Substitutions in a minibinder against an SCP-2 family protein

The surface this binder covers is a largely helical face, mixing nonpolar and charged side chains, on an SCP-2 sterol transfer family protein from Micromonosporaceae. All structures and binding effects here are computed predictions, not bench measurements.

Target: MSETTREFFDALERHGHERLLKKTNGTIRFDLEHDHQVDHWLVEIRGGAVRVSQQNSDADTVVRSDNAFFDRMVRGEAKPLPAWLRNDITTEGKFQFIVLLERLFAPPPGARHPRLAVRDGGSDEK

Starting binder, 72 residues: NDKDKAFLEIAKESGVSFEIVKKAFEKVKLEVYYKDLSVKEIIELLRKNGYKAIYKEDDDGYYFFFSFLKPQ

Here is the predicted structure of the unmutated complex.
């Protein structure tokens, strides 16, 4: 399990309510593959509030990814909907939660990305 | 497999055929494969390709509706 992954889920549990609206309810399990192992992260969302645990439980949507690719999404280097379309990640469950993934990978509140690369993907306003 | 299920769900919510939804995504597939586009940008790309795609977010919900208007 990578440090990036652990920090992401810790931050999601602490700050997820700031990224999710009060009507958001549901469960997403992330199955993250590395070194021939699969880590299971269960994300439970109730009224926008987030609880995270490491359980292989059923969920409304299951997202499968190589852990290295997941970490790229966490860092903003890849976006979930295009990744899903490219089969870089796969999902089972409701399409609405695939769209929700974009909100889950938003930067922590108050964080500022050190934008050292070109700006061709830097539309993060409004 | 999982893409077809998602396209069917969108079609049911939109009131349009599965074939319309699938064709819409197939039409923009290459651009999406080579560009990391947000949901909003993908909606705009669908519109540029002649599809009446809709994306809405309400104040209290996280139900982003990725759907289409029925043709007349």
């Amino acid at each position: 399990m990578s440090e990036t992954t652990r920090e992401f889920f810790d931050a999601l549990e602490r700050h997820g309510h700031e990224r999710l609206l009060k009507k958001t309810n549901g469960t997403i399990r992330f199955d993250l593959e590395h070194d021939h192992q699969v880590d299971h992260w269960l994300v439970e969302i109730r009224g926008g509030a987030v609880r995270v645990s490491q359980q292989n439980s059923d969920a409304d949507t299951v997202v499968r990814s190589d852990n290295a690719f997941f970490d790229r999404m966490v860092r903003g280097e890849a976006k979930p909907l295009p990744a899903w379309l490219r089969n870089d990640i796969t999902t089972e469950g409701k399409f609405q939660f695939i769209v929700l993934l974009e909100r889950l990978f938003a930067p922590p509140p108050g964080a500022r990305h050190p934008r050292l690369a070109v700006r061709d993907g830097g539309s993060d306003e409004k | 497999n999982d893409k077809d299920k998602a396209f069917l769900e969108i079609a049911k919510e939109s009131g349009v055929s599965f074939e319309i939804v699938k064709k819409a995504f197939e039409k923009v597939k290459l651009e999406v494969y080579y560009k990391d586009l947000s949901v909003k940008e993908i909606i705009e790309l669908l519109r540029k390709n002649g599809y009446k795609a809709i994306y809405k977010e309400d104040d209290d919900g996280y139900y982003f509706f990725f759907s289409f208007l029925k043709p007349q």

Each round modifies the running best and is compared with it. Substitutions are always in the binder, and are carried forward only where stated.

1. F64E replaces a strand phenylalanine that packs on the target's Val99 and Arg103. With F64E, the binder is predicted to grip better, and we keep it. Glu64 only grazes target Lys23 and Gln96, but binder Tyr63 takes over Val99 and the Gly61 backbone hydrogen-bonds to Arg103. The gain may come from this loop resettling.

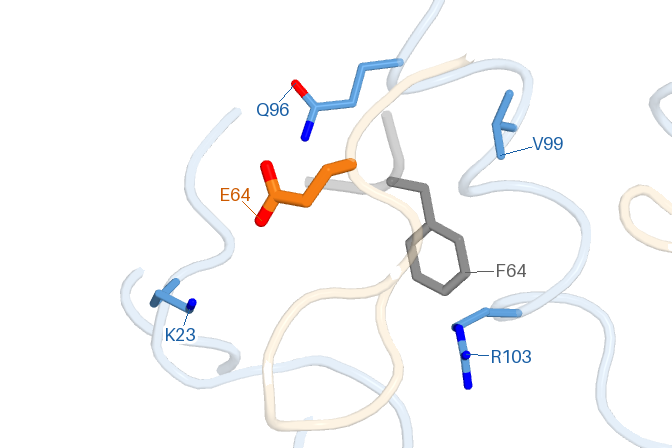
F64E, with the old side chain gray, the new one orange, and target Lys23, Gln96, Val99 and Arg103 blue. These views use one predicted model apiece and draw its polar contacts as dashes; the description keeps to bonds found in a majority of the models.

2. E57D shortens a strand glutamate that brushes target Arg103. By the model's reckoning, the variant is about as good a binder as the running best, which stays. Asp57 has no lasting contact, suggesting the original touch matters little.

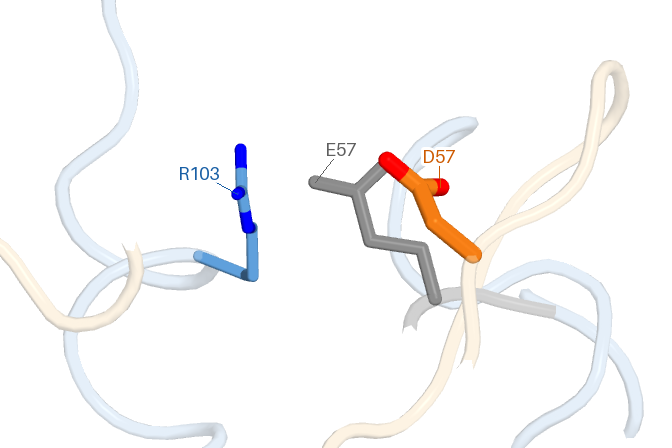
E57D beside target Arg103.

3. F25V shrinks a helix 2 residue resting on target Leu85. Applied to this binder, it is predicted to be severely detrimental. No reliable bound arrangement emerges. The ring may support both the interface and the binder's fold.

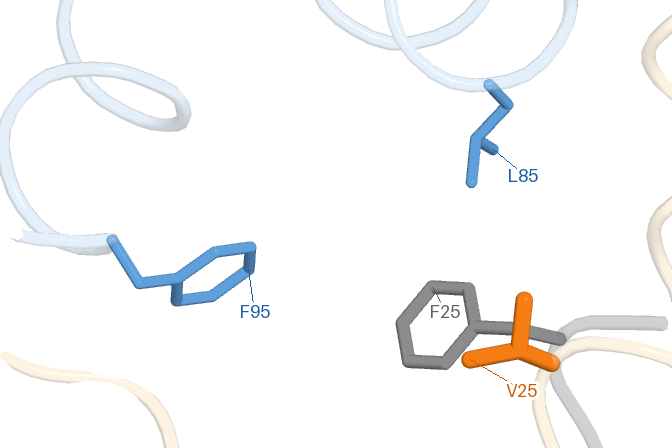
F25V with target Leu85 and Phe95.

4. R47Q/Y63V changes a helix 3 arginine with no steady target contact and the loop tyrosine on target Val99. Together they give improved predicted affinity, and both are carried forward. Gln47 stays off the target, while Val63 keeps Val99 and hydrogen-bonds to Arg103 through its backbone. Binder Asp58 also gains a salt bridge to Arg103. A smaller side chain may seat the loop better, but neither substitution is tested alone.

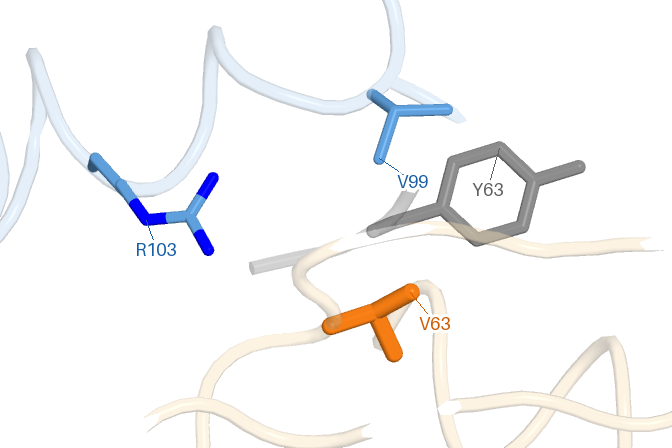
Y63V with target Val99 and Arg103.

5. A6K lengthens a helix 1 alanine lying against target Trp84 and Phe95. Binding is expected to stay level, so the running best stands. Lys6 packs on Trp84 and hydrogen-bonds to the target's Gly93 backbone, but binder Asp2 loses its bonds to Trp84 and Thr91, possibly an even trade.

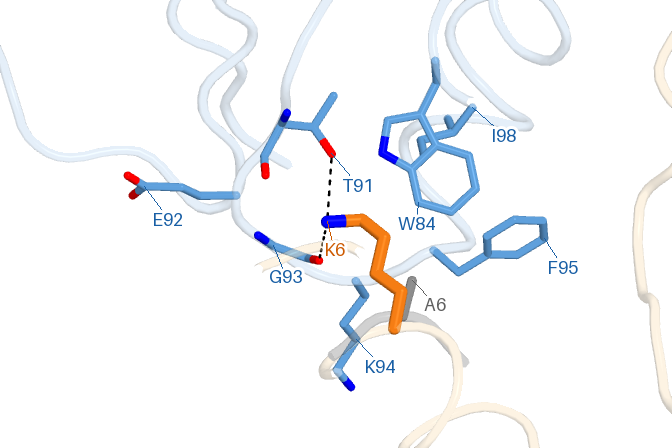
A6K with target Trp84, Thr91, Gly93 and Phe95.

6. L37I alters a loop leucine that skims target Lys79 and Pro82. With L37I, the modelled grip is about the same, and it is not adopted. Isoleucine touches those residues just as lightly, so side-chain branching seems unimportant here.

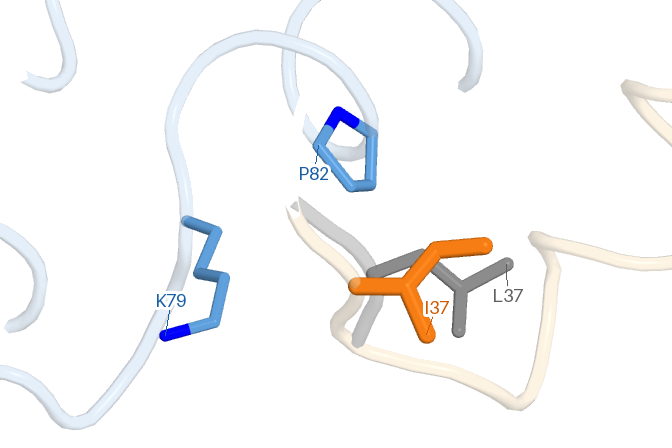
L37I near target Lys79 and Pro82.

7. D59W puts a large aromatic in place of a loop aspartate with no stable target contact. By the model's reckoning, this is a weaker binder. Trp59 finds no partner either, and the salt bridges from binder Asp58 to target Arg103 and binder Asp60 to target Arg19 disappear. The loop is probably disturbed.

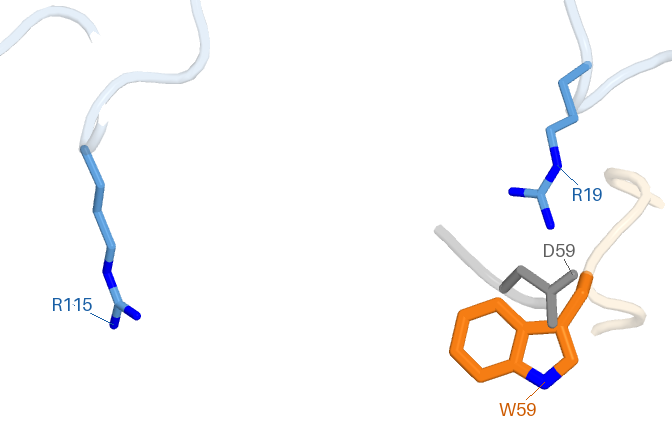
D59W with target Arg19 and Arg115.

8. E9M/V63E replaces Glu9, which packs on target Phe95 and hydrogen-bonds to its backbone, and Val63, which contacts target Val99 and Arg103. The pair is predicted to be detrimental to binding. Met9 only brushes Phe95, Glu63 merely grazes target Lys23, and binder Asp58 loses its salt bridge. A charge plausibly suits nonpolar Val99 poorly, though either change could contribute.

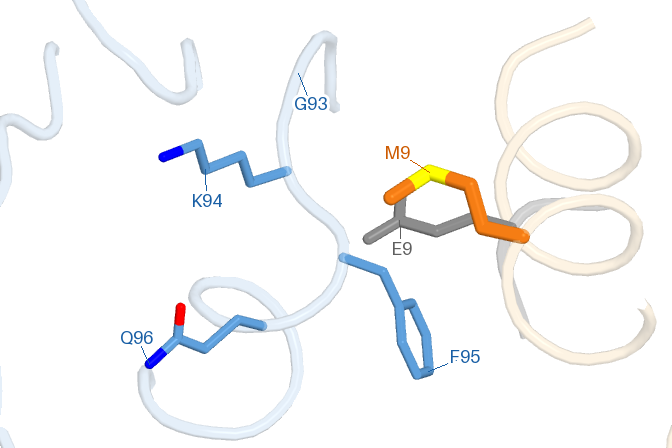
E9M with target Gly93, Lys94, Phe95 and Gln96.

9. E9N changes that same glutamate on target Phe95, this time alone. Predicted affinity is conserved, and the running best is unchanged. Asn9 hardly reaches Phe95, so the hydrogen bond looks dispensable. That hints that V63E causes the previous round's loss, although methionine is not asparagine.

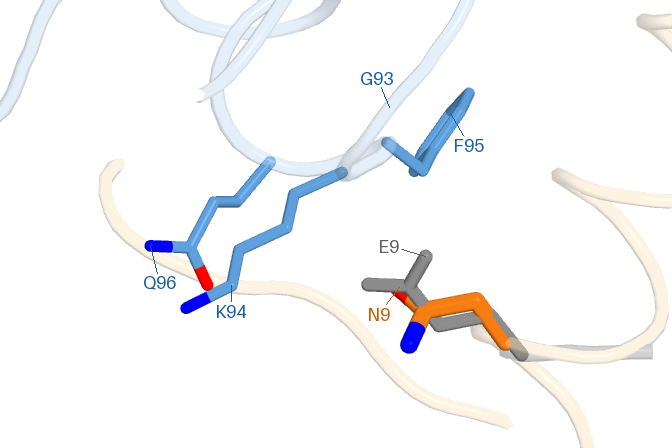
E9N with target Gly93, Lys94, Phe95 and Gln96.

10. I43F enlarges a helix 3 residue that makes no persistent target contact. Binding is expected to increase, and this becomes the running best. Phe43 also stays clear of the target, although nearby binder Val39 regains packing on target Val99. Direct contacts don't explain the gain; better packing within the binder might.

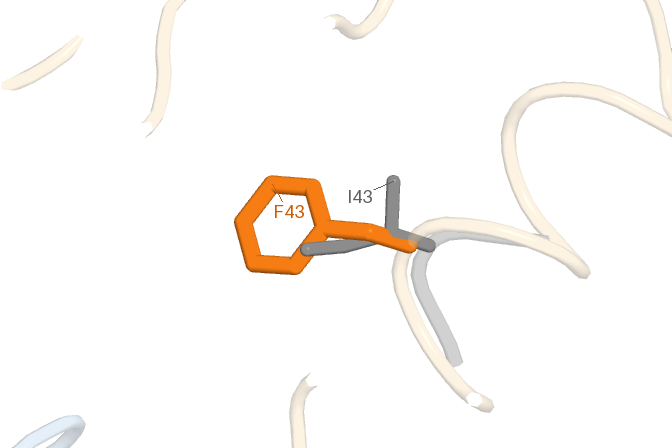
I43F, with no target residue close enough to draw.

11. A6K/V32A changes Ala6, against target Trp84 and Phe95, and Val32, which packs on target Pro82 and Leu85 and bonds to Arg86 through its backbone. With both, the binder is predicted to grip better, and both are kept. Lys6 lies along target Trp84, Phe95 and Ile98 and hydrogen-bonds to Thr91 and Gly93, while Ala32 just skims Pro82. A6K alone was neutral in the earlier background, so the smaller residue 32, or Phe43, may help the lysine settle.

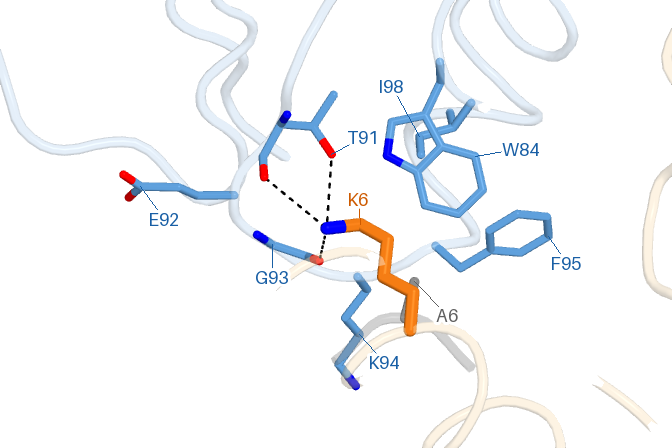
A6K with target Trp84, Thr91, Gly93, Phe95 and Ile98.

12. A32S/F66N makes polar both Ala32, lightly touching target Pro82, and Phe66, packed on target Phe95. Predicted binding falls sharply, and no trustworthy complex is obtained. Losing the aromatic pairing is a likely cause, but the serine cannot be excluded.

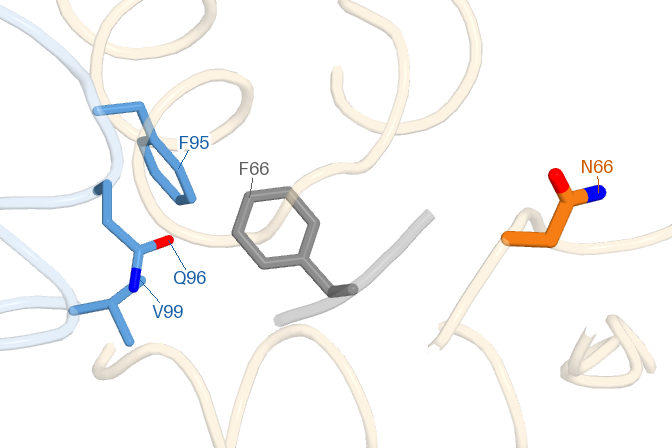
F66N, laid onto the earlier design's pose, with target Phe95, Gln96 and Val99.

13. F25W enlarges the ring on target Leu85. By the model's reckoning, this is a much weaker binder, even though Trp25 reaches target Leu81 and Phe95 as well as Leu85. Since valine also fares badly, the site seems to need phenylalanine's size and shape, and extra contacts don't guarantee a better fit.

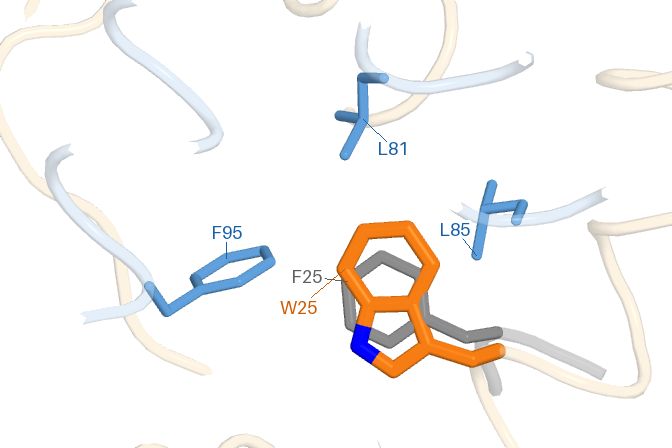
F25W with target Leu81, Leu85 and Phe95.

14. Y33A/S38N changes Tyr33, on target Arg86, and Ser38, on target Lys79. The combination is predicted to be detrimental. Both new residues keep those partners, but the binder shifts, and its Asp58 and Asp60 lose their salt bridges. The shift may be the cost, with neither substitution singled out.

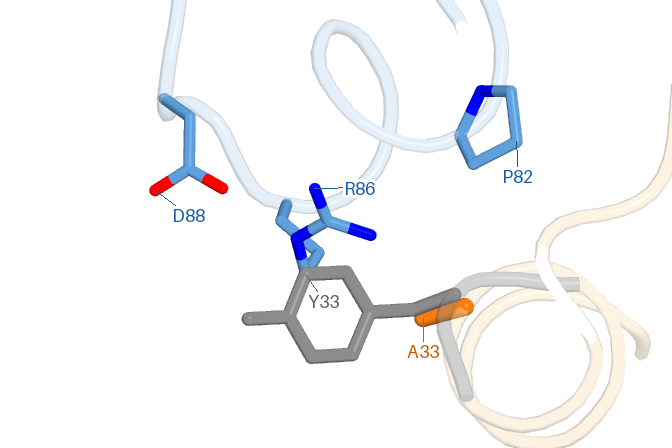
Y33A with target Pro82, Arg86 and Asp88.

15. D36Y replaces a loop aspartate that packs on target Ala78 and Lys79, holding the lysine through backbone hydrogen bonds and a salt bridge. Computed affinity is badly compromised. Tyr36 retains only Ala78, the binder moves, and its Asp60 and Val63 lose their bonds to target Arg19 and Arg103. The small acid apparently anchors the whole arrangement.

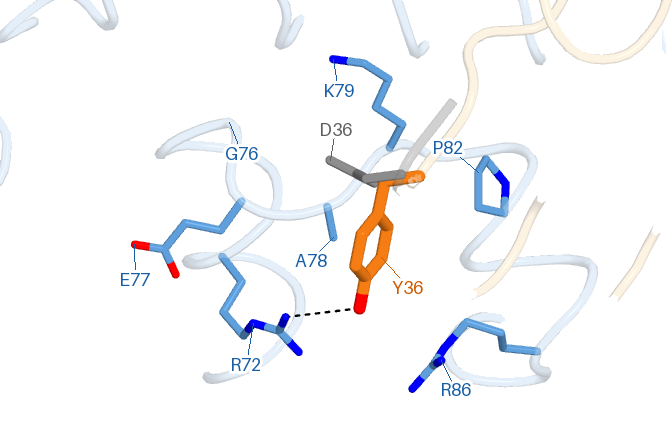
D36Y with target Ala78, Lys79, Pro82 and Arg86.

16. E9R/D36R reverses the charges of Glu9, at target Lys94 and Phe95, and Asp36, at target Ala78 and Lys79. Binding is expected to decrease. Arg9 bonds to the target's Gly93 backbone, and Arg36 to its Glu77 backbone, still touching Lys79 but without the salt bridge. Positive charges near lysines are plausibly unfavorable, though the two effects are not separated.

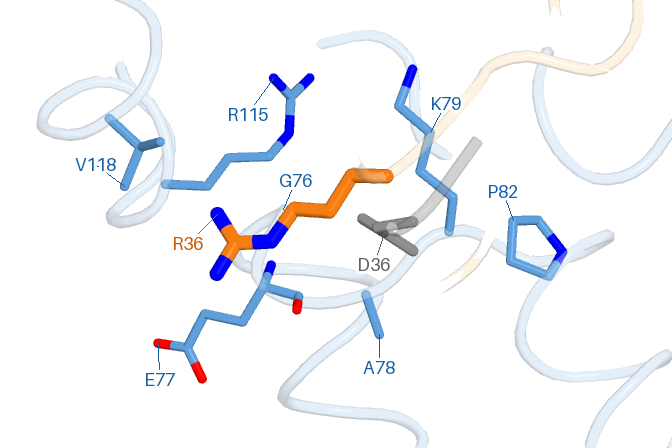
D36R with target Glu77, Ala78 and Lys79.

17. K6F/A32V replaces Lys6, with its packing and hydrogen bonds, and Ala32, which grazes target Pro82. With this pair, the predicted grip is far worse. Phe6 still packs on target Trp84, Phe95 and Ile98 but cannot bond to Thr91 or Gly93, while Val32 recovers its old contacts. Valine was tolerated earlier, so the ring is the likelier problem, although it is never tried alone.

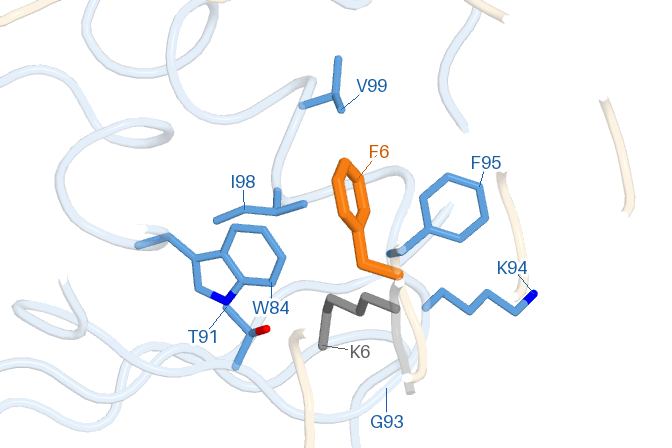
K6F with target Trp84, Thr91, Gly93, Phe95 and Ile98.

18. K29N/D60N changes Lys29, resting on target Leu85, and Asp60, which pairs with target Arg19 and packs on Leu20. By the model's reckoning, the variant binds more weakly. Asn29 keeps Leu85 and adds a bond to its backbone, whereas Asn60 loses steady contact. The missing salt bridge is a reasonable, unproven explanation.

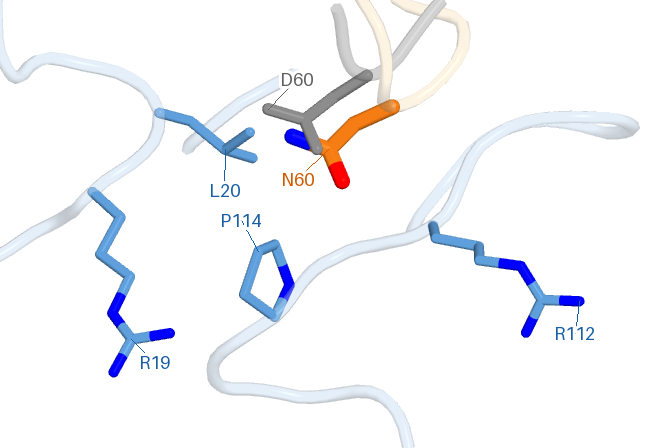
D60N with target Arg19 and Leu20.

The overall best comes from round 11 and carries A6K/V32A/I43F/R47Q/Y63V/F64E. It is predicted to bind far better than the start, with a confidently modelled interface in which binder Glu64 forms a salt bridge with target Lys23.

Final binder: NDKDKKFLEIAKESGVSFEIVKKAFEKVKLEAYYKDLSVKEIFELLQKNGYKAIYKEDDDGYVEFFSFLKPQ

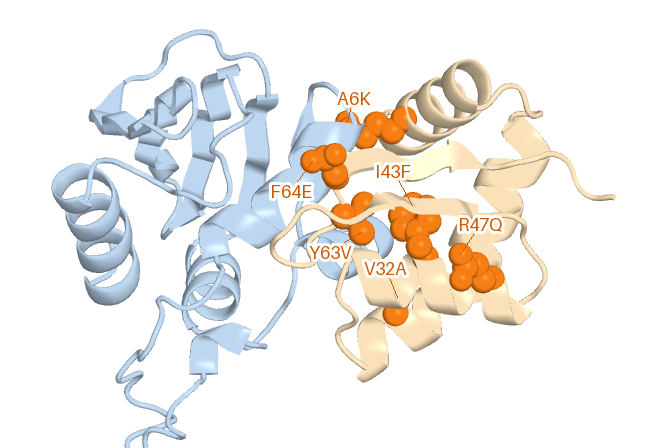
The final complex, with the target pale blue, the binder pale orange and the side chains that differ from the start as orange spheres.

For this target, the predictions favor a fitted nonpolar center with polar anchors around it. In the center, keep binder Phe25 on target Leu85 and Phe66 on Phe95, with compact valines at binder positions 39 and 63 against Val99. Binder Lys6, in the company of Ala32, offers both a nonpolar stem for target Trp84 and a tip that hydrogen-bonds to Thr91 and Gly93. Away from the interface, phenylalanine is favored at binder position 43.

Around the edge, the predictions favor acids facing the target's basic residues: Asp36 at Lys79, Asp58 at Arg103, Asp60 at Arg19 and Glu64 at Lys23. Binder positions 9, 37 and 57 tolerate the conservative changes tried. Avoid resizing Phe25 or putting bulky side chains at 36 or 59. On the less certain evidence of paired substitutions, also avoid an aromatic at 6, a charge at 63, a polar residue at 66 and loss of the acid at 60.